Scientist: Our target is a DNA-binding XRE family transcriptional regulator from Bacteroidota, possibly just one domain of it. The site spans several helices and their adjoining loops, and the binder is a nanobody.

The target sequence is: MLFSEKIKQLREERSMPQRLPAAELEIDTATYCKIERGDRRAKRNQVTTLSKIFKVNEEELVVLWLADQIMTLVENDKQVAAKALEIVKQNV

The starting nanobody is: QLQLVESGGGLVQAGGSLRLSCTASGSLFNAGWFRQGPGKEREFVAVIMSVSGGPYYVDSVKGRFTISRDNAKNTLYLQMNSLKSEDTAVYYCAADDPGKYYSHYWGKGTRVTVSS

In silico complex, binder last:
Amino acid sequence: MLFSEKIKQLREERSMPQRLPAAELEIDTATYCKIERGDRRAKRNQVTTLSKIFKVNEEELVVLWLADQIMTLVENDKQVAAKALEIVKQNV
Amino acid sequence: QLQLVESGGGLVQAGGSLRLSCTASGSLFNAGWFRQGPGKEREFVAVIMSVSGGPYYVDSVKGRFTISRDNAKNTLYLQMNSLKSEDTAVYYCAADDPGKYYSHYWGKGTRVTVSS
Repeated sequence: MLFSEKIKQLREERSMPQRLPAAELEIDTATYCKIERGDRRAKRNQVTTLSKIFKVNEEELVVLWLADQIMTLVENDKQVAAKALEIVKQNV
Repeated sequence: QLQLVESGGGLVQAGGSLRLSCTASGSLFNAGWFRQGPGKEREFVAVIMSVSGGPYYVDSVKGRFTISRDNAKNTLYLQMNSLKSEDTAVYYCAADDPGKYYSHYWGKGTRVTVSS
């Protein structure tokens, strides 16, 4: 859960309570807490807003957010995952 | 590189007022105030979130404290009214540098003591 851990780190480094990014995202604190725990996937537009809230490169956050999804997709086929990802890399 | 210097702390009677200032060496992003009371962890007090522009406060200070900034002077303020003994703490200014990613800076703090 690379995205969720990064978001938690950025918030805690700023001593920011969860209700602040929740308010900026226009969601309740419980929903934000689920995103930060990795129990709910942030929507793509929420990743953009979080990059602005924490003053970080949006592309860097999107990479982590995508990587988590790819890792979940391949979790039962890890032996061949690298081969599949190399094919994807050559076609994107 | 961003330097933050707090001032305006002191000893004040309960019910009194103080105004804290934080003078910065440059522009501020998500500038706010935090405090650390005796034997406690540092806690959020107030912030101006730069994207929305909205001020946010911890519930215990709503209606008593007002955060503001003067962009021309690169200065952040905290007007503290109706002070209580529970407000006794070292108050810290914190902000990000708008020109840098992964930048978060703290001042050295200013002590506020509220006597009963």

Colleague: Every structure and binding outcome here is computed, and none is measured. Numbering runs sequentially along each chain, with no antibody scheme.

Scientist: In the first trial, would the M49I variant be preferred over the starting design for engaging the target?

Colleague: No, the start is predicted to bind far better and remains the running best. Binder M49 rests against target M16 and E24, whereas the isoleucine variant has no reliable pose. A shorter, branched side chain may fit poorly where flexible methionine lies.

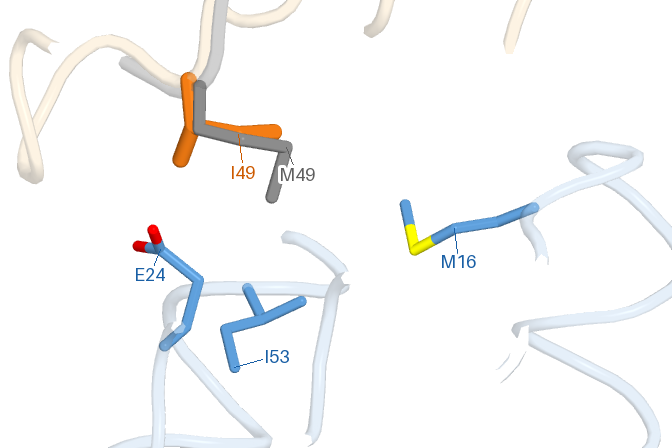
M49I is overlaid on the earlier pose near target M16, E24 and I53, with the old side chain gray, the new one orange and target residues blue. Only one of the repeated predictions is pictured each time, with dashes for its possible hydrogen bonds; the text counts only contacts that most of the models share.

Scientist: Is the variant with N30R and S52K predicted to be the better binder?

Colleague: No, predicted far worse. Binder N30 hydrogen-bonds to the target's I53 backbone, and S52 to target E24. With long, positive side chains replacing both small polar ones, the complex cannot be modelled with confidence. Either change could be responsible.

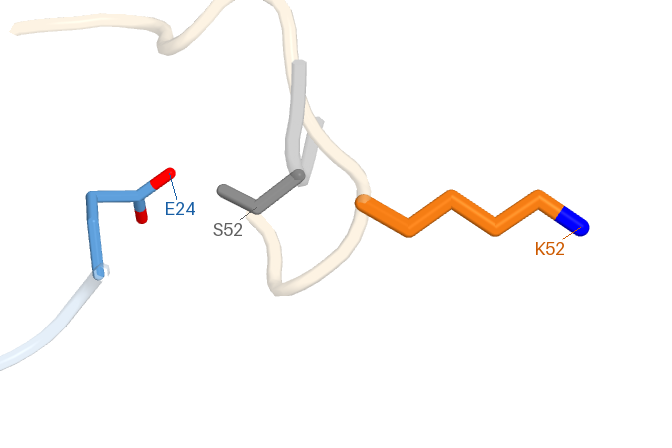
S52K is overlaid on the earlier pose beside target E24.

Scientist: Is Y101L deleterious to binding?

Colleague: Yes, it is predicted to be deleterious. Binder Y101 lies against the target loop of K55, V56 and N57, and the variant's placement is uncertain. Leucine is hydrophobic but lacks the broad ring that probably helps cover this loop.

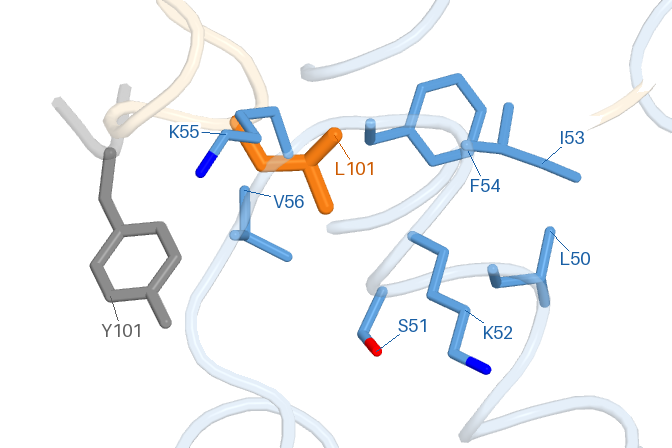
Y101L is superimposed on the earlier pose along target L50 through V56.

Scientist: What do F29N and D96G together do to binding?

Colleague: Decline, and the predicted drop is large. Binder F29 touches target K55, while D96 forms a salt bridge with target R14. Removing the ring and the negative charge leaves no dependable pose, and I cannot separate the two losses.

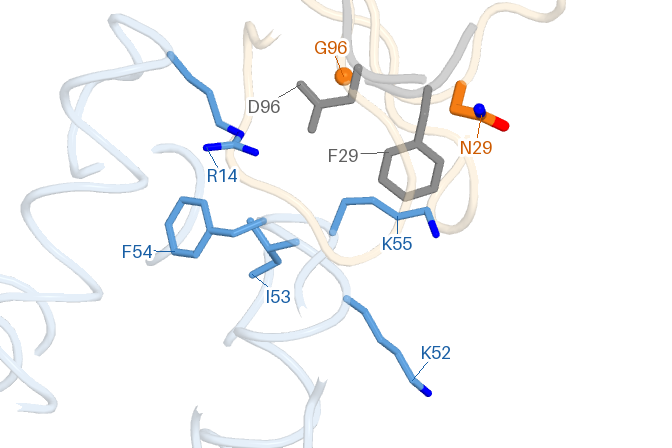
F29N and D96G are overlaid on the earlier pose near target R14 and K52 through K55.

Scientist: Does Y56W with Y102L weaken the interaction?

Colleague: Yes, it greatly weakens the predicted interaction. Binder Y56 sits against target L20, A23 and E24 and hydrogen-bonds to that glutamate. Binder Y102 contacts target L10, V56 and E60, with hydrogen bonds to E60 and the K55 backbone. The variant cannot be placed reliably. Both changes alter shape and remove a hydroxyl, so either might spoil the fit.

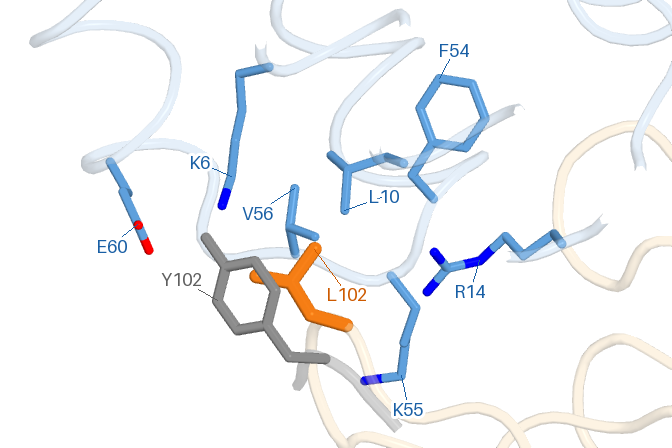
Y102L is superimposed on the earlier pose near target L10, K55, V56 and E60.

Scientist: Would M49V with H104E be preferred over the running best?

Colleague: No, the running best is expected to bind far better. There, binder M49 meets target M16 and E24, and binder H104 leans on target R14. Glutamate could in principle pair with that arginine, but no trustworthy pose emerges. Valine may share isoleucine's difficulty at position 49, though this trial does not isolate it.

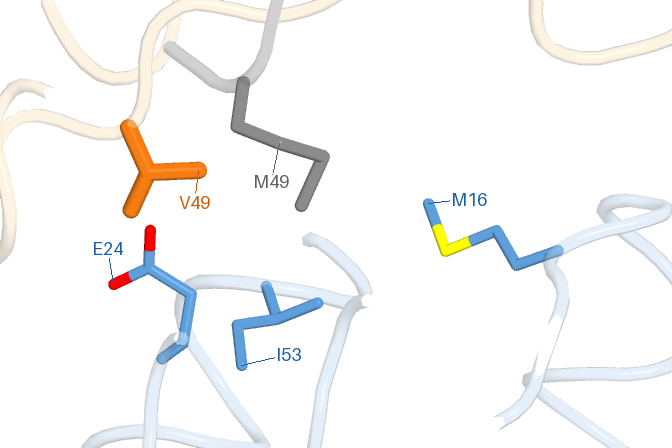
M49V is shown with target M16, E24 and I53.

Scientist: Is the variant with Y56E and D96S predicted to bind better?

Colleague: No, predicted much worse, and its pose is unresolved. Y56E puts a negative charge where the ring meets target L20, A23 and E24, which might cost packing and repel E24. D96S removes the charge that pairs with target R14. Either or both could matter.

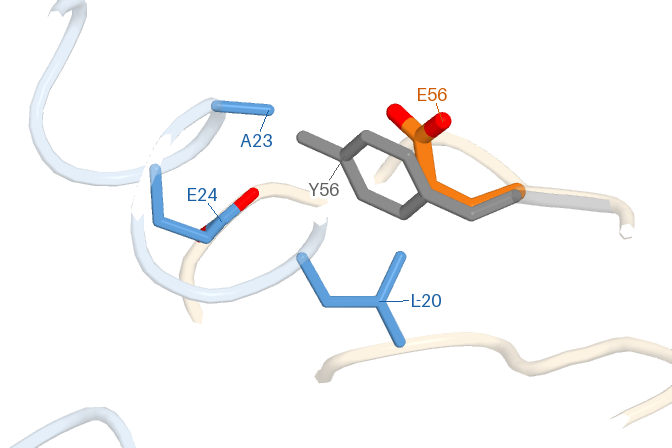
Y56E is overlaid on the earlier pose beside target L20, A23 and E24.

Scientist: Is P98A with Y102H deleterious to binding?

Colleague: No, the pair is predicted to be advantageous, and both changes enter the running best. Binder A98 keeps the backbone hydrogen bond to target K55. Binder H102, like the tyrosine, bonds backbone to backbone with target K55, touches V56 and hydrogen-bonds to E60, but it gives up packing against L10 and E60. These contacts do not explain the gain.

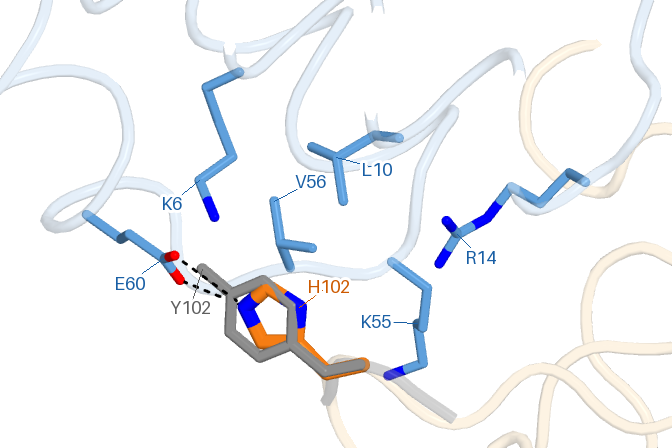
Y102H is shown with target L10, K55, V56 and E60.

Scientist: How would you sum up the binding consequence of V51Y with Y101W?

Colleague: A steep predicted decline. Binder V51 touches target K52, and Y101 covers target K55 through N57. With both side chains enlarged, no convincing pose appears. Crowding at either position is a plausible cause.

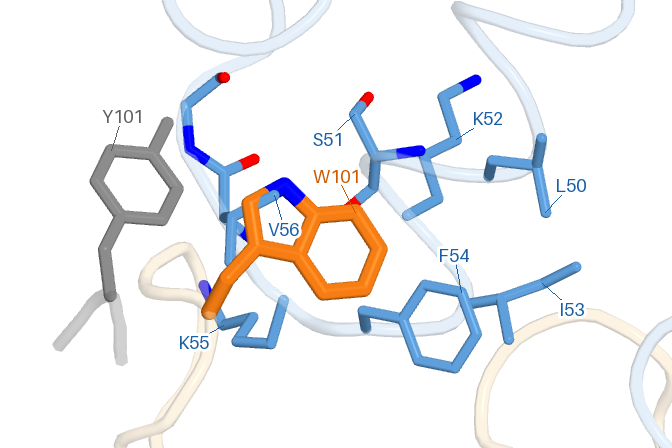
Y101W is superimposed on the earlier pose along target L50 through N57.

Scientist: Do S52R and G54R weaken the interaction?

Colleague: No, the modelled interaction tightens, and both are carried forward. Where serine hydrogen-bonds to target E24, binder R52 bonds to it through the backbone, lies against E24 and E26, and forms a salt bridge with E26. Binder V51 also picks up target I53. Arginine's reach and charge seem suited to this acidic patch. Binder position 54 makes no lasting contact before or after, though its added charge could contribute.

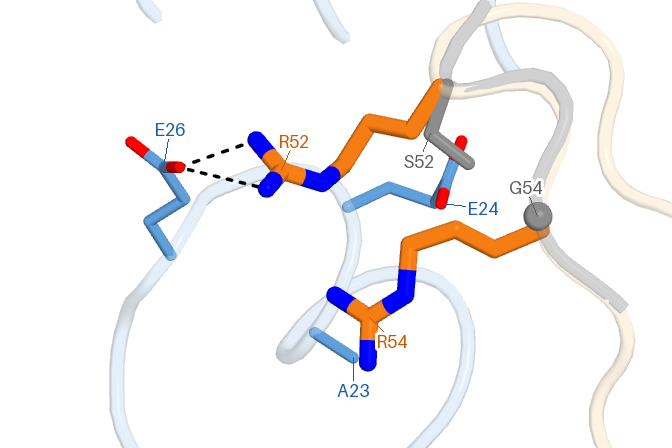
S52R and G54R are shown with target A23, E24 and E26.

Scientist: Would M49H be preferred over the running best?

Colleague: No, the running best is predicted to bind far better. Methionine's contacts with target M16 and E24 give way to an uncertain pose. Histidine is rigid and more polar, so together with the isoleucine result this suggests a need for a slender, flexible, nonpolar chain.

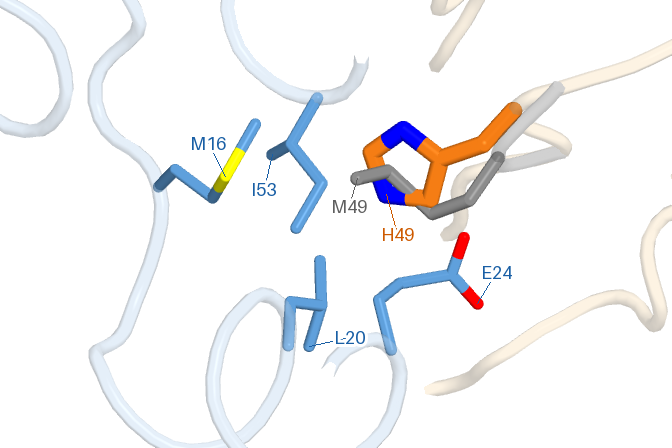
M49H is overlaid on the earlier pose near target M16, L20, E24 and I53.

Scientist: Is the F29Y variant predicted to be the better binder?

Colleague: Yes, predicted better, and it becomes the running best. Binder F29 at this stage touches target K52 and K55. Tyrosine keeps both contacts and adds a hydrogen bond to the K52 backbone, although binder D96 stops packing against K55. The likely benefit is a hydroxyl that finds a partner while the ring keeps its packing.

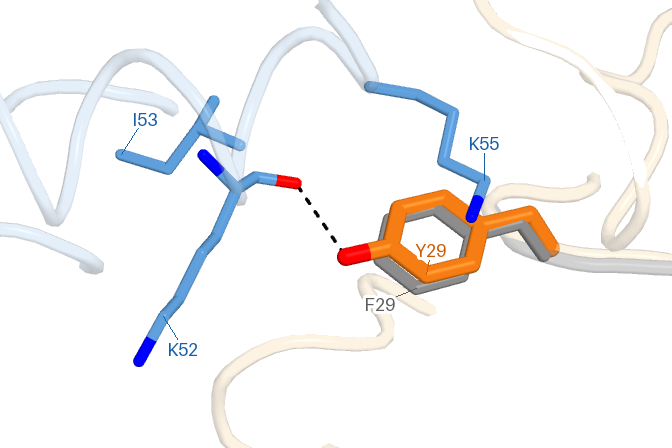
F29Y is shown with target K52, I53 and K55.

Scientist: Is Y101R deleterious to binding?

Colleague: Yes, the prediction is that it hurts. Arginine retains tyrosine's contacts with target V56 and N57 but loses K55. A ring can lie along a lysine's hydrocarbon stem, whereas another positive side chain is probably a less suitable neighbour.

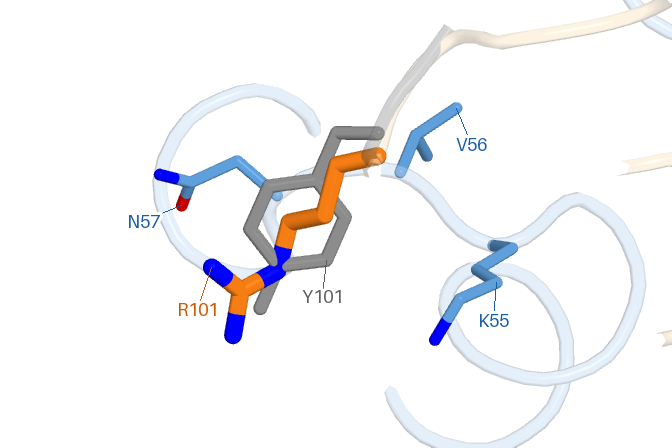
Y101R is shown with target K55, V56 and N57.

Scientist: And the binding consequence of Y101N?

Colleague: Decline, by the prediction. Of target K55, V56 and N57, asparagine touches only V56. Next door, binder H102 gains contact with target L10 but loses its hydrogen bond to E60. Asparagine appears too small to cover the loop as tyrosine does.

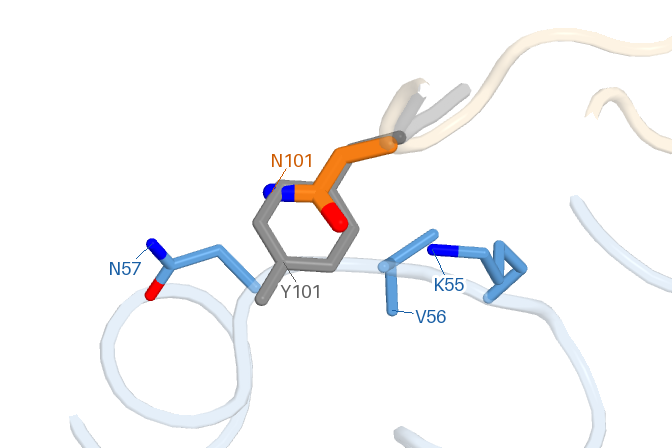
Y101N is shown beside target K55, V56 and N57.

Scientist: Does V51S with R52H weaken the interaction?

Colleague: Yes, the computed interaction is weaker. Binder S51 trades valine's packing against target K52 and I53 for a hydrogen bond to E24. Binder H52 still touches and bonds to target E24 but loses E26, salt bridge included, while binder D96 regains contact with target K55. The new contacts apparently do not repay the losses, though neither change is tested alone.

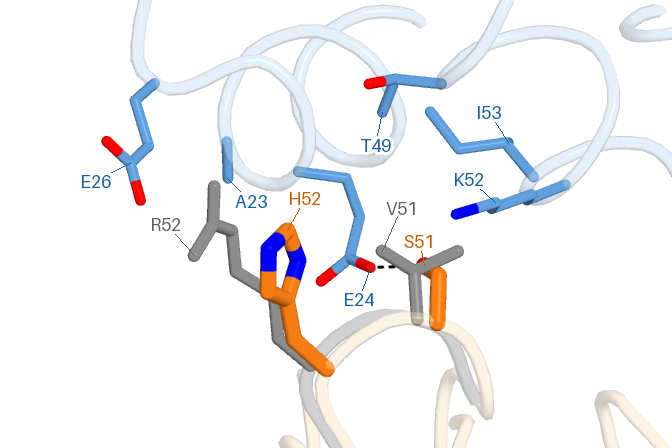
V51S and R52H are shown with target E24, E26, K52 and I53.

Scientist: Would A98D with H102Y be preferred over the running best?

Colleague: No, the running best is predicted to bind better. Binder D98 keeps the backbone hydrogen bond to target K55 and adds a salt bridge with it. Binder Y102 keeps histidine's contacts and restores packing against target L10 and E60. The variant gains contacts yet fares worse, so the contacts alone do not account for it.

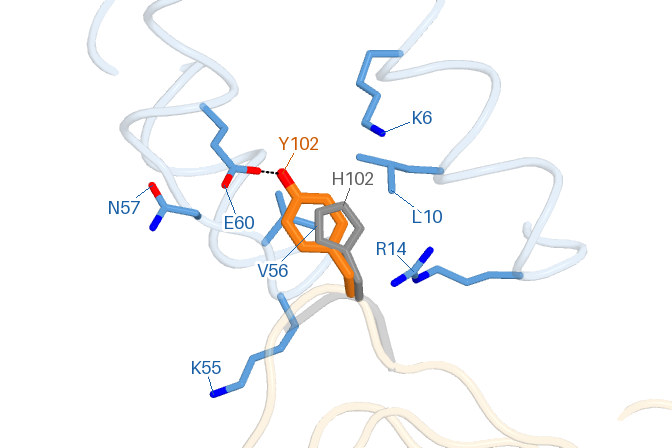
H102Y is shown with target L10, K55, V56 and E60.

Scientist: Which design comes out best overall?

Colleague: The one carrying F29Y, S52R, G54R, P98A and Y102H. It is predicted to bind far better than the start, with a confidently modelled interface.

Its sequence is: QLQLVESGGGLVQAGGSLRLSCTASGSLYNAGWFRQGPGKEREFVAVIMSVRGRPYYVDSVKGRFTISRDNAKNTLYLQMNSLKSEDTAVYYCAADDAGKYHSHYWGKGTRVTVSS

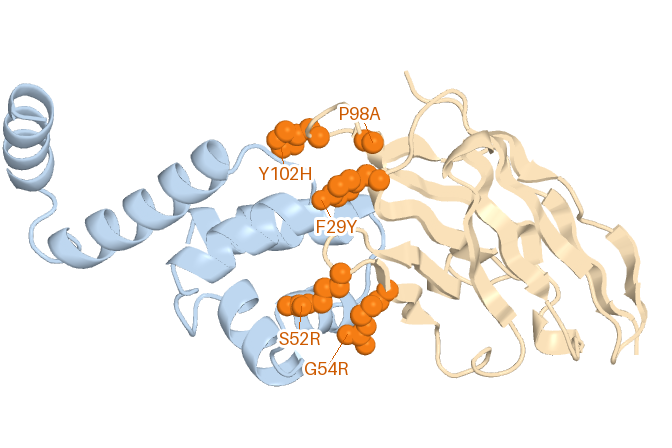
The whole final complex is shown with the target pale blue, the binder pale orange and side chains that differ from the start as orange spheres.

Scientist: So what does this target want from a binder?

Colleague: Around target M16, L20 and E24, the predictions favor flexible methionine at binder position 49 and keeping Y56, which both packs and hydrogen-bonds. Binder F44 and V47 also meet target L20, F34 and W106 meet target S15, and the Y57 backbone bonds to target R19, but no trial varies these.

Along target K52 through E60, they favor tyrosines at binder positions 29 and 101, one adding a hydrogen bond to the target backbone and the other covering the loop. Compact V51, polar N30 and the combination of A98 with H102 accompany them, although that evidence comes from paired changes.

For charge, they favor binder R52 reaching target E26, alongside R54, and keeping binder D96 and H104 against target R14, again on paired evidence. They argue against branched or ring side chains at binder position 49, against replacing Y101, and against assuming that an extra salt bridge or hydrogen bond makes a better design.